# Side-chain variants of a minibinder against a DUF86 domain-containing protein

The target was a DUF86 domain-containing protein from Desulfovibrionales.

Target sequence: MTRDGISRRVVADRVQWVETMLEKIRELPIENRDEFFADSRNALACESCLRRALEALLDLGRHILAKKFRRAVEEYKEIGPALAKEQVITESQAQLFRIMAGYRNRMVHFYHDVSDEEIRTICTDHLGDIVLVLESLKRWLRDQLHGSDSAV

Starting binder sequence: MSGIIREIYRYASENMDLKELSKAMGALDIAEFKVANANAKAGAKDPESKEAKELIALLQFLFDTFDAVEAVVKEKQ

Structure prediction before any mutation:
Amino acid sequence: MTRDGISRRVVADRVQWVETMLEKIRELPIENRDEFFADSRNALACESCLRRALEALLDLGRHILAKKFRRAVEEYKEIGPALAKEQVITESQAQLFRIMAGYRNRMVHFYHDVSDEEIRTICTDHLGDIVLVLESLKRWLRDQLHGSDSAV
Amino acid sequence: MSGIIREIYRYASENMDLKELSKAMGALDIAEFKVANANAKAGAKDPESKEAKELIALLQFLFDTFDAVEAVVKEKQ
């Protein structure tokens, strides 16, 4: 009972993981369509890094809900809306988070082939959306840790 | 909702196989990202604008459509 329950180590680990996975994606030739598709390993690497980044981001959101707000959510798609209800993120940011949850669920449930072209499109055009949500969570966490670090 | 989402569900259930449904869900994912980004830009300029409100409504429709298609996929598996 010495704190509000949010683990600084878990937060740091999840943030670092998302940033590392995004950095690995940017090292691939995602901007050069011909080079990207010349090696089928590029799409596999993008899919793996994207999925891992989204899972870490969603797990960070779930950690906040569980530890700060004592809210257990069973579905990834619930994380964004729940965070917005607790005013952690805006409704616009929750929309992005909900989309990310749906996309992560598609990648895990291989009933559908997520095409290499679709993976490249997400990695080329929408990494900024992942960064935006991550930075919003980081900003909220910084505000909470400063506000909760009052002298005992 | 409602009538149009119900008709989309019925069409998808009766006329689309799992491969076609997967492609539809992929197109919806991309559309959702694009509309969400457009909505964020419109809202930053003027959250009460007609454009911002229309984009919110469009995004909700895309979410409802995605959920309907996903429900069909779950039914067929």

Every structure and binding effect described here was predicted by computation rather than measured.

## 1. Asn37→Lys

Asn37→Lys left predicted binding essentially unchanged. In binder helix 2, Asn37 had donated a hydrogen bond to target Asp129. Lysine formed a salt bridge with that aspartate and a hydrogen bond to target His126, but the cost of ordering a long, solvated side chain may have offset them. The starting design remained the current lead.

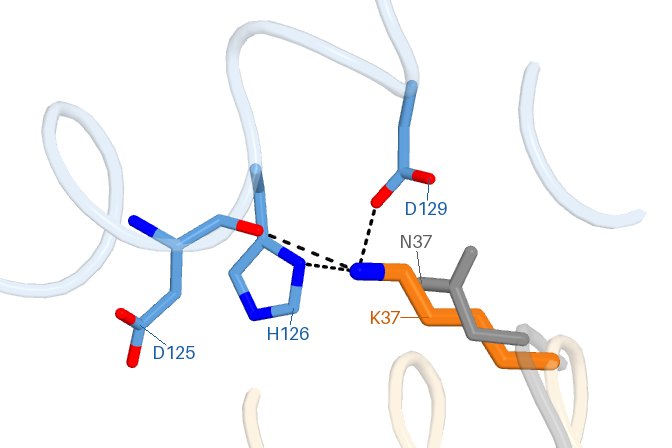
Asn37→Lys near target Asp125, His126 and Asp129, with the old side chain in gray, the new one in orange and target residues in blue. Only one of the repeated predictions is pictured each time, with dashes for its possible hydrogen bonds; only those that persist from model to model count as bonds in the text.

## 2. Gly43→Ala/Asp67→Glu

Gly43→Ala/Asp67→Glu was predicted to improve binding greatly and became the current lead. In binder helix 3, Asp67 had paired with target Lys77 and Arg98, whereas Glu67 paired only with Arg98. Ala43 grazed target Ser92, where glycine had made no lasting contact, and binder Ala36 settled against target Leu96. Both new residues favor helices more than those they replaced, which may have helped, but their contributions were not separated.

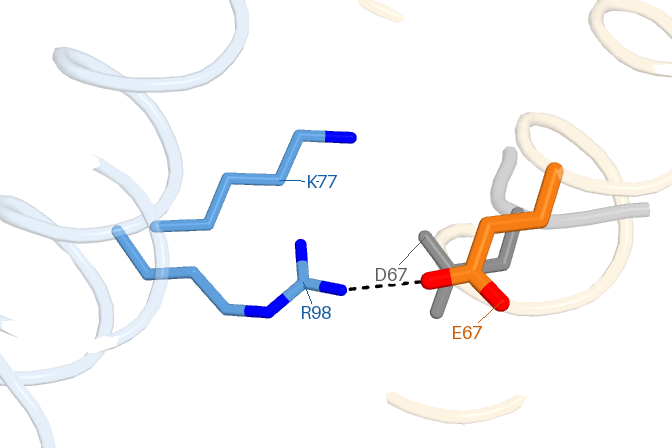
Asp67→Glu with target Lys77 and Arg98.

## 3. Asp29→Phe

The Asp29→Phe mutant was predicted to bind worse and was dropped. Asp29 had rested against target Tyr103 and formed a salt bridge with Arg106, despite the nearby negative charge of target Glu118. Phenylalanine spread across target Ile99, Gly102, Tyr103 and Arg106, while binder Phe33 and Phe66 lost contact with target Met100 and Arg106, respectively. Broader packing apparently did not compensate for these losses and the missing salt bridge.

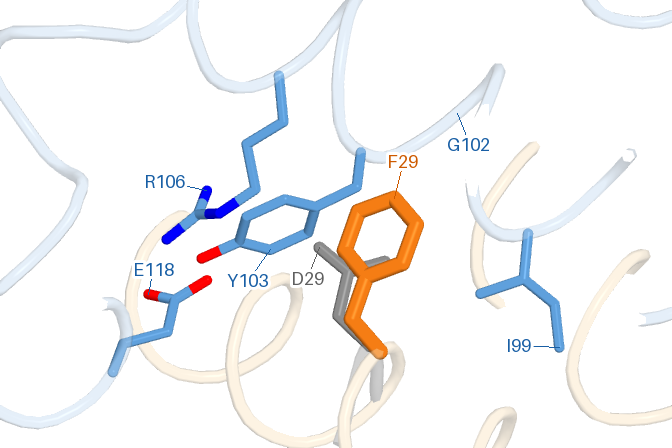
Asp29→Phe among target Ile99, Gly102, Tyr103, Arg106 and Glu118.

## 4. Asn39→Glu

By the score, Asn39→Glu was far inferior to the current lead, which was retained. Asn39 had only brushed target Ser92, and the mutant could not be placed reliably on the target. So slight an original contact did not explain so large a loss.

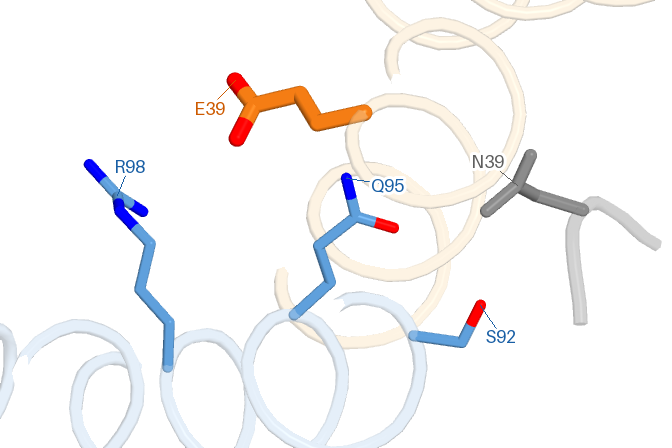
Asn39→Glu overlaid on the earlier design's pose, near target Ser92, Gln95 and Arg98.

## 5. Asn37→Ser/Asn39→Glu

Asn37→Ser/Asn39→Glu was predicted to impair binding severely and was not kept. Ser37 preserved the hydrogen bond to target Asp129, and Glu39 lay more fully against target Ser92. Binder Phe33 gained contacts, but binder Ser22, Phe63 and Phe66 lost theirs with target Asp113, Ile99 and Arg106, respectively. Given mutant 4, Glu39 was the likelier cause.

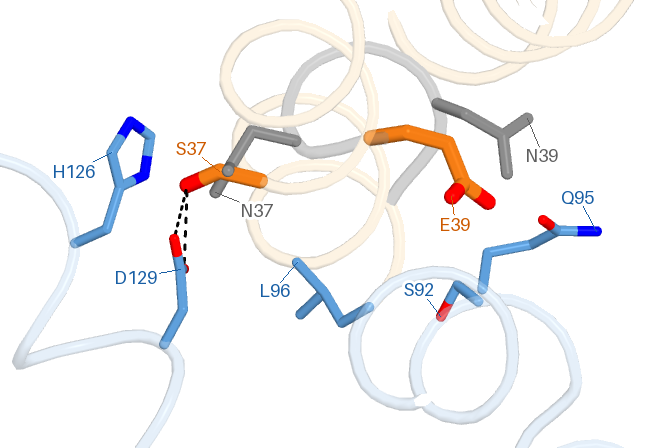
Asn37→Ser/Asn39→Glu with target Ser92, Gln95, Leu96, His126 and Asp129.

## 6. Asn37→Ser

Asn37→Ser alone was predicted to improve binding and was carried forward. Like asparagine, serine hydrogen-bonded to target Asp129, and binder Phe33 now also reached target Tyr103. The shorter side chain may have let the helix seat more closely while keeping its polar partner. This result further implicated Glu39 in mutant 5.

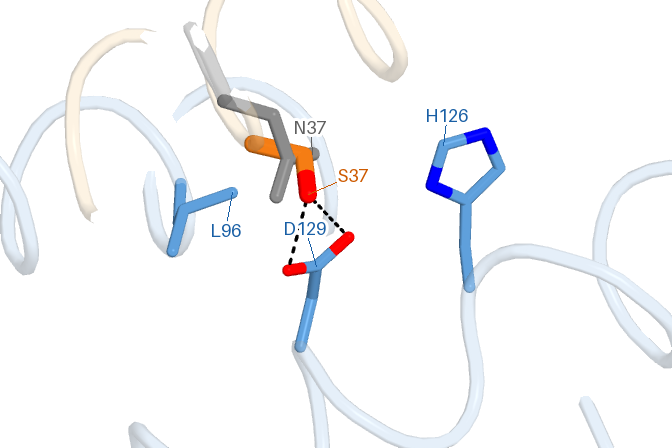
Asn37→Ser beside target Leu96, His126 and Asp129.

## 7. Ala40→Glu

Ala40→Glu was superior by the score and became the current lead. Alanine had scarcely reached target Ser92, Leu96 and Leu132, whereas glutamate packed against them. No salt bridge appeared, so the benefit probably came from length, with the methylene groups covering the leucines and the carboxylate remaining accessible to water.

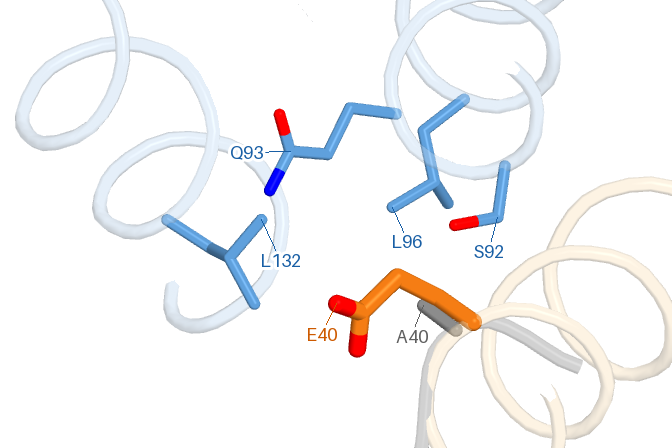
Ala40→Glu with target Ser92, Gln93, Leu96 and Leu132.

## 8. Glu20→Ser/Gly26→Ala/Glu40→Ala

The Glu20→Ser/Gly26→Ala/Glu40→Ala mutant was predicted to bind far worse and was discarded. It gave no trustworthy model of the complex. In the current lead, Glu20 had no persistent target contact, Gly26 lay just within reach of target Arg106 and Glu118, and Glu40 covered target Leu96 and Leu132. Reversing the previous mutation probably contributed, and a methyl group at position 26 may have crowded the interface, but neither effect was isolated here.

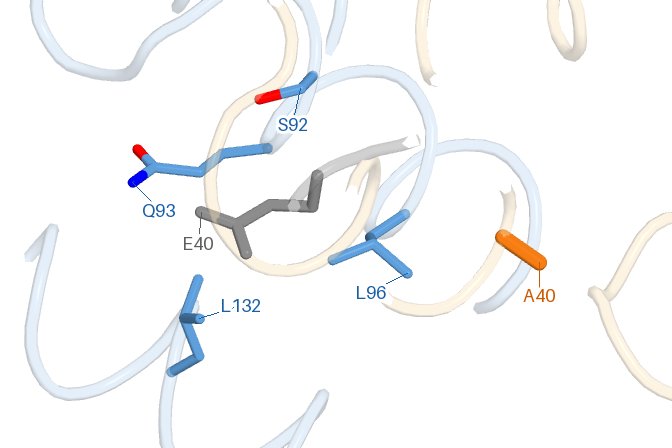
Glu40→Ala superimposed on the earlier design's pose, with target Ser92, Gln93, Leu96 and Leu132.

## 9. Glu32→Leu/Ala36→Gly/Gln77→Val

With Glu32→Leu/Ala36→Gly/Gln77→Val, the design was predicted to bind better, and all three mutations entered the current lead. Leu32 replaced a charged side chain against target Ile99 with a hydrophobic one. Gly36 only skimmed target Leu96 and Ile99, giving up alanine's firmer contact with Leu96. At the binder's C terminus, Val77 met target Tyr111, where glutamine had lacked a stable partner. Binder Met25 and Glu70 also gained contact with target His112. Better nonpolar matching was a plausible explanation, although no single mutation could be credited.

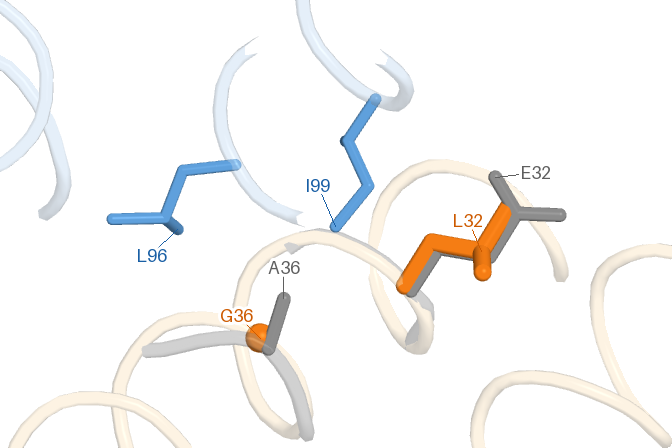
Glu32→Leu and Ala36→Gly with target Leu96 and Ile99.

## 10. Leu32→Glu/Phe33→Lys/Phe66→Tyr

Predicted binding was greatly impaired by Leu32→Glu/Phe33→Lys/Phe66→Tyr, and the current lead stood. The mutant's placement was too uncertain to assign contacts. Previously, Leu32 had contacted target Ile99, Phe33 had nestled among target Ile99, Tyr103, Ile122 and His126, and Phe66 had lain against target Arg106. Introducing two charges at a largely nonpolar patch was probably costly, though the hydroxyl of Tyr66 may also have mattered.

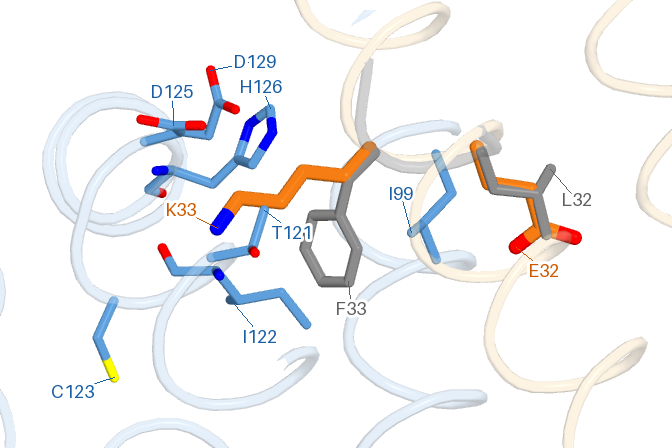
Leu32→Glu and Phe33→Lys laid onto the earlier design's pose, near target residues including Ile99, Ile122, His126 and Asp129.

## 11. Lys74→Arg

Lys74→Arg made no appreciable difference to predicted binding and was not adopted. Lys74, late in binder helix 3, had leaned on target Tyr111, while arginine found no consistent partner. That lysine contact therefore seemed to contribute little.

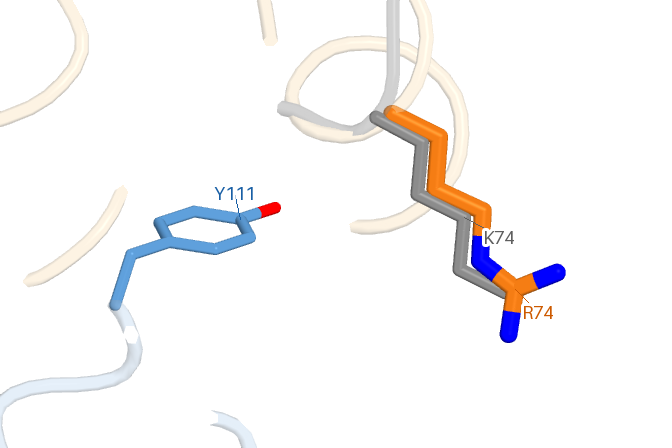
Lys74→Arg near target Tyr111.

## 12. Ser22→Gln/Leu32→Lys/Glu40→Val

Ser22→Gln/Leu32→Lys/Glu40→Val was comparable by the score to the current lead and did not replace it. The hydrogen bond from position 22 moved from the backbone of target Asp113 to that of Tyr111, with Gln22 still touching Asp113. Lys32 kept the contact with target Ile99, presumably through its aliphatic stem, and Val40 kept those with target Ser92, Leu96 and Leu132. Binder Leu59 reached target Ile99, while binder Glu67 lost its salt bridge to target Arg98. These gains and losses may have balanced.

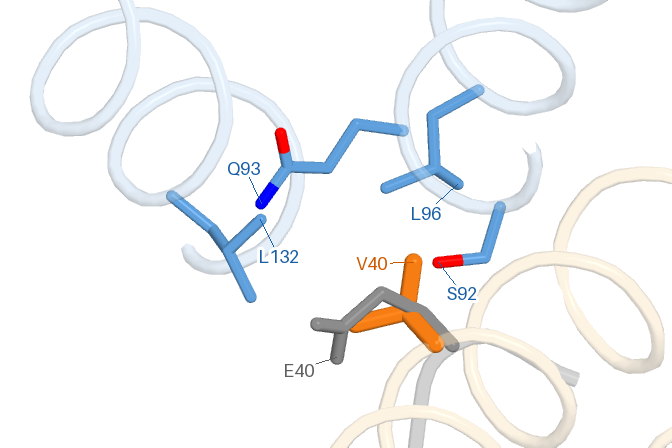
Glu40→Val with target Ser92, Gln93, Leu96 and Leu132.

## 13. Phe33→Ile/Asn39→Asp/Gln60→Val

The Phe33→Ile/Asn39→Asp/Gln60→Val mutant was predicted to bind much worse and was set aside. No dependable bound arrangement emerged. Phe33 had been surrounded by target side chains, whereas Asn39 had only grazed target Ser92 and Gln95, and Gln60 target Arg98. Loss of the aromatic ring and another acidic residue at position 39 were both plausible causes, and they could not be distinguished.

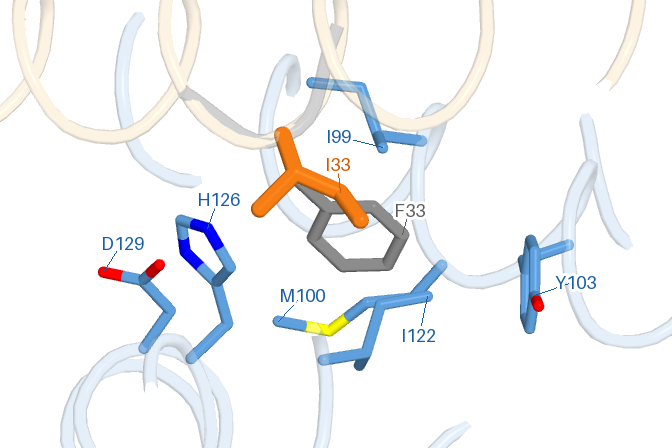
Phe33→Ile overlaid on the earlier design's pose, among target Ile99, Met100, Tyr103, Ile122, His126 and Asp129.

## 14. Ser22→His/Phe33→Leu/Glu40→Tyr

Ser22→His/Phe33→Leu/Glu40→Tyr was far inferior by the score and was not carried forward. His22 still hydrogen-bonded to target Asp113 and also touched Phe110, while Tyr40 added target Gln93 to the contacts glutamate had made. Leu33 retained target Ile99, Tyr103 and His126 but no longer reached Ile122. Binder Ile30 also lost Ile122, and binder Met25 and Glu70 parted from target His112. The smaller residue at position 33 may have underfilled its site, or the bulky Tyr40 may have shifted the helix.

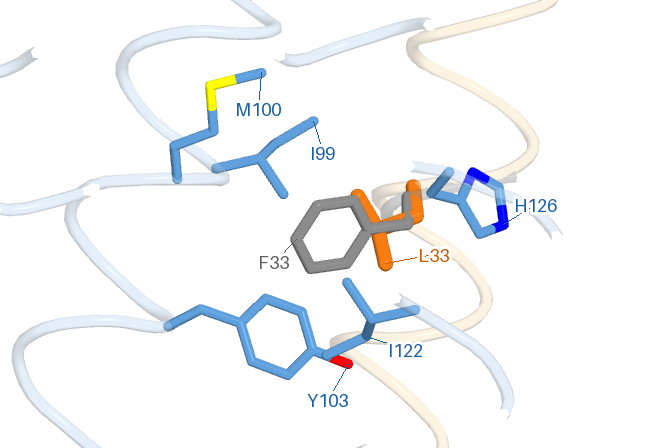
Phe33→Leu among target Ile99, Met100, Tyr103, Ile122 and His126.

## 15. Val77→Phe

Predicted binding stayed about level with Val77→Phe, so valine was kept. Val77 had rested on target Tyr111, but phenylalanine made no lasting contact. As with position 74, this suggested that an individual contact with Tyr111 was dispensable.

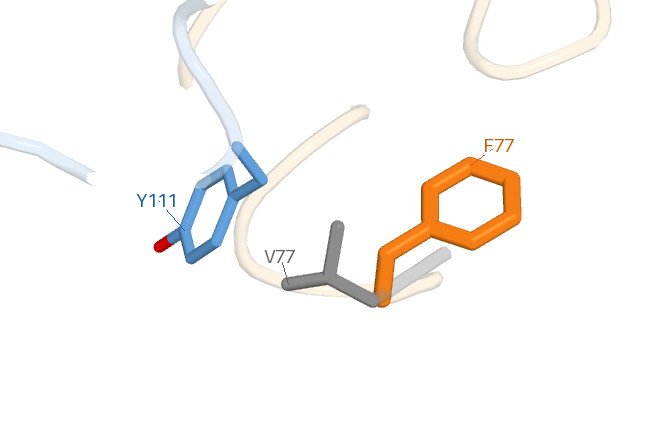
Val77→Phe near target Tyr111.

## 16. Asp29→Arg/Ala43→Lys

Asp29→Arg/Ala43→Lys was predicted to impair binding, leaving the current lead in place. Arg29 formed salt bridges with target Asp113 and Glu118, but put a positive charge beside target Arg106, aspartate's former partner. Lys43 contacted target Ser92 more fully than alanine had. Binder Phe33 gained contacts, while binder Ser22, Met25 and Ile30 lost theirs with target Asp113, His112 and Ile122, respectively. Together with mutant 3, this suggested that pairing with Arg106 mattered more than relieving repulsion from Glu118, although an effect of Lys43 was not excluded.

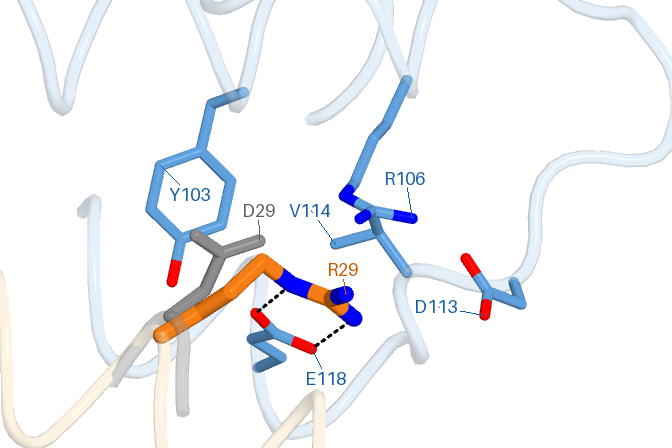
Asp29→Arg with target Tyr103, Arg106, Asp113, Val114 and Glu118.

## 17. Leu32→Lys/Glu40→Val

The Leu32→Lys/Glu40→Val mutant was predicted to bind about as well as the current lead, which was retained. Lys32 still lay against target Ile99, and Val40 against target Ser92, Leu96 and Leu132. As in mutant 12, binder Leu59 gained target Ile99 and binder Glu67 lost target Arg98. The similar outcomes indicated that Ser22→Gln, the only difference between the two mutants, had little effect.

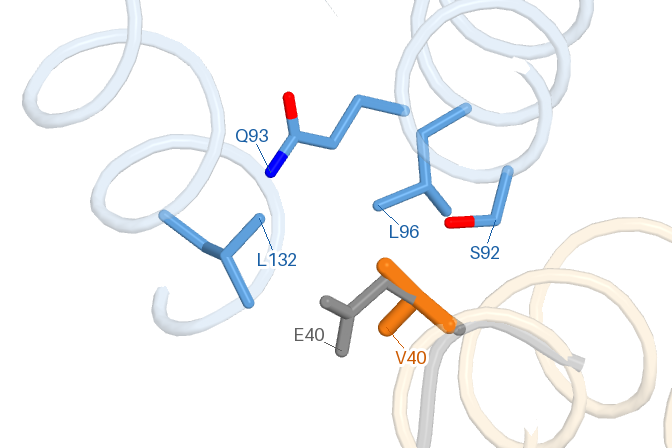
Glu40→Val beside target Ser92, Gln93, Leu96 and Leu132.

## 18. Lys34→Arg

Lys34→Arg was roughly neutral by the score and was not kept. Lysine had brushed target His126, and arginine extended equally light contacts to target Thr121 and Asp125. No salt bridge formed, consistent with a peripheral position.

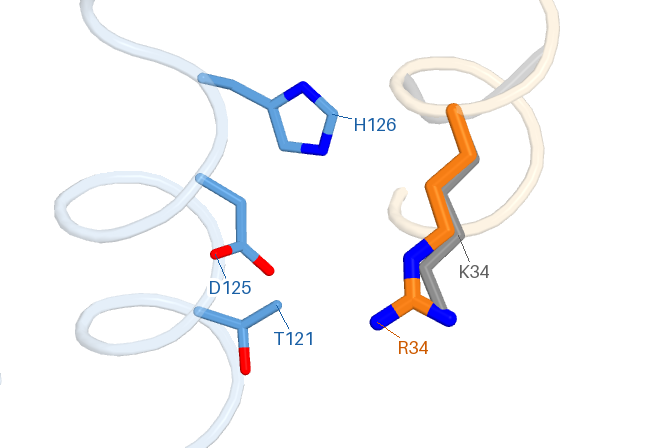
Lys34→Arg near target Thr121, Asp125 and His126.

## The final design

Mutant 9 was the best design overall. It carried Glu32→Leu/Ala36→Gly/Asn37→Ser/Ala40→Glu/Gly43→Ala/Asp67→Glu/Gln77→Val, had a confidently modelled interface, and was predicted to bind far better than the starting design.

Final binder sequence: MSGIIREIYRYASENMDLKELSKAMGALDIALFKVGSANEKAAAKDPESKEAKELIALLQFLFDTFEAVEAVVKEKV

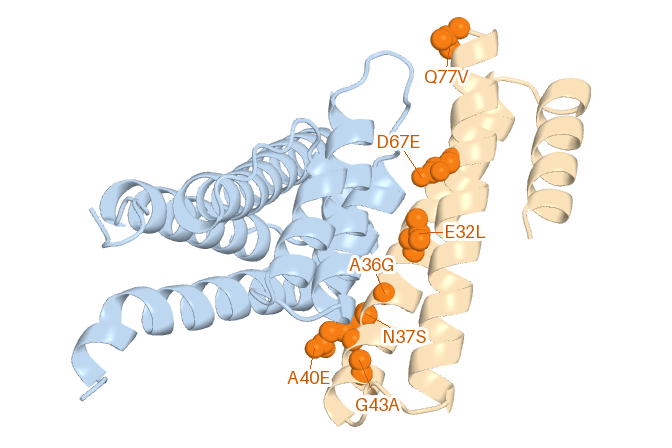
The whole final complex, with the target in pale blue, the binder in pale orange and side chains that differ from the start as orange spheres.

## What the predictions favored for this target

The predictions favored an interface built on binder helix 2, with Phe33 set among target Ile99, Tyr103, Ile122 and His126, and Ile30 also covering Ile122. Every mutant lacking Phe33 fared far worse, although each carried other mutations. Around this core, they favored aspartate at position 29 to pair with target Arg106, a small hydrogen-bonding residue at 37 for target Asp129, and a side chain larger than alanine at 40 to cover target Leu96 and Leu132. Glutamate served at 40, as did valine alongside Lys32, while tyrosine remained doubtful. Position 32 accepted leucine or lysine against target Ile99.

In binder helix 3, the favored design placed Leu59, Phe63 and Phe66 along target Gln95, Arg98, Ile99 and Arg106. The largest predicted gain came jointly from Ala43 and from Glu67, which paired with target Arg98. Binder positions 22, 34, 74 and 77 each tolerated a substitution. The predictions argued against glutamate, and possibly any acidic residue, at position 39, against replacing Asp29 with an aromatic or positive side chain, and against shrinking or charging position 33, and they showed that extra contacts alone did not make a better design.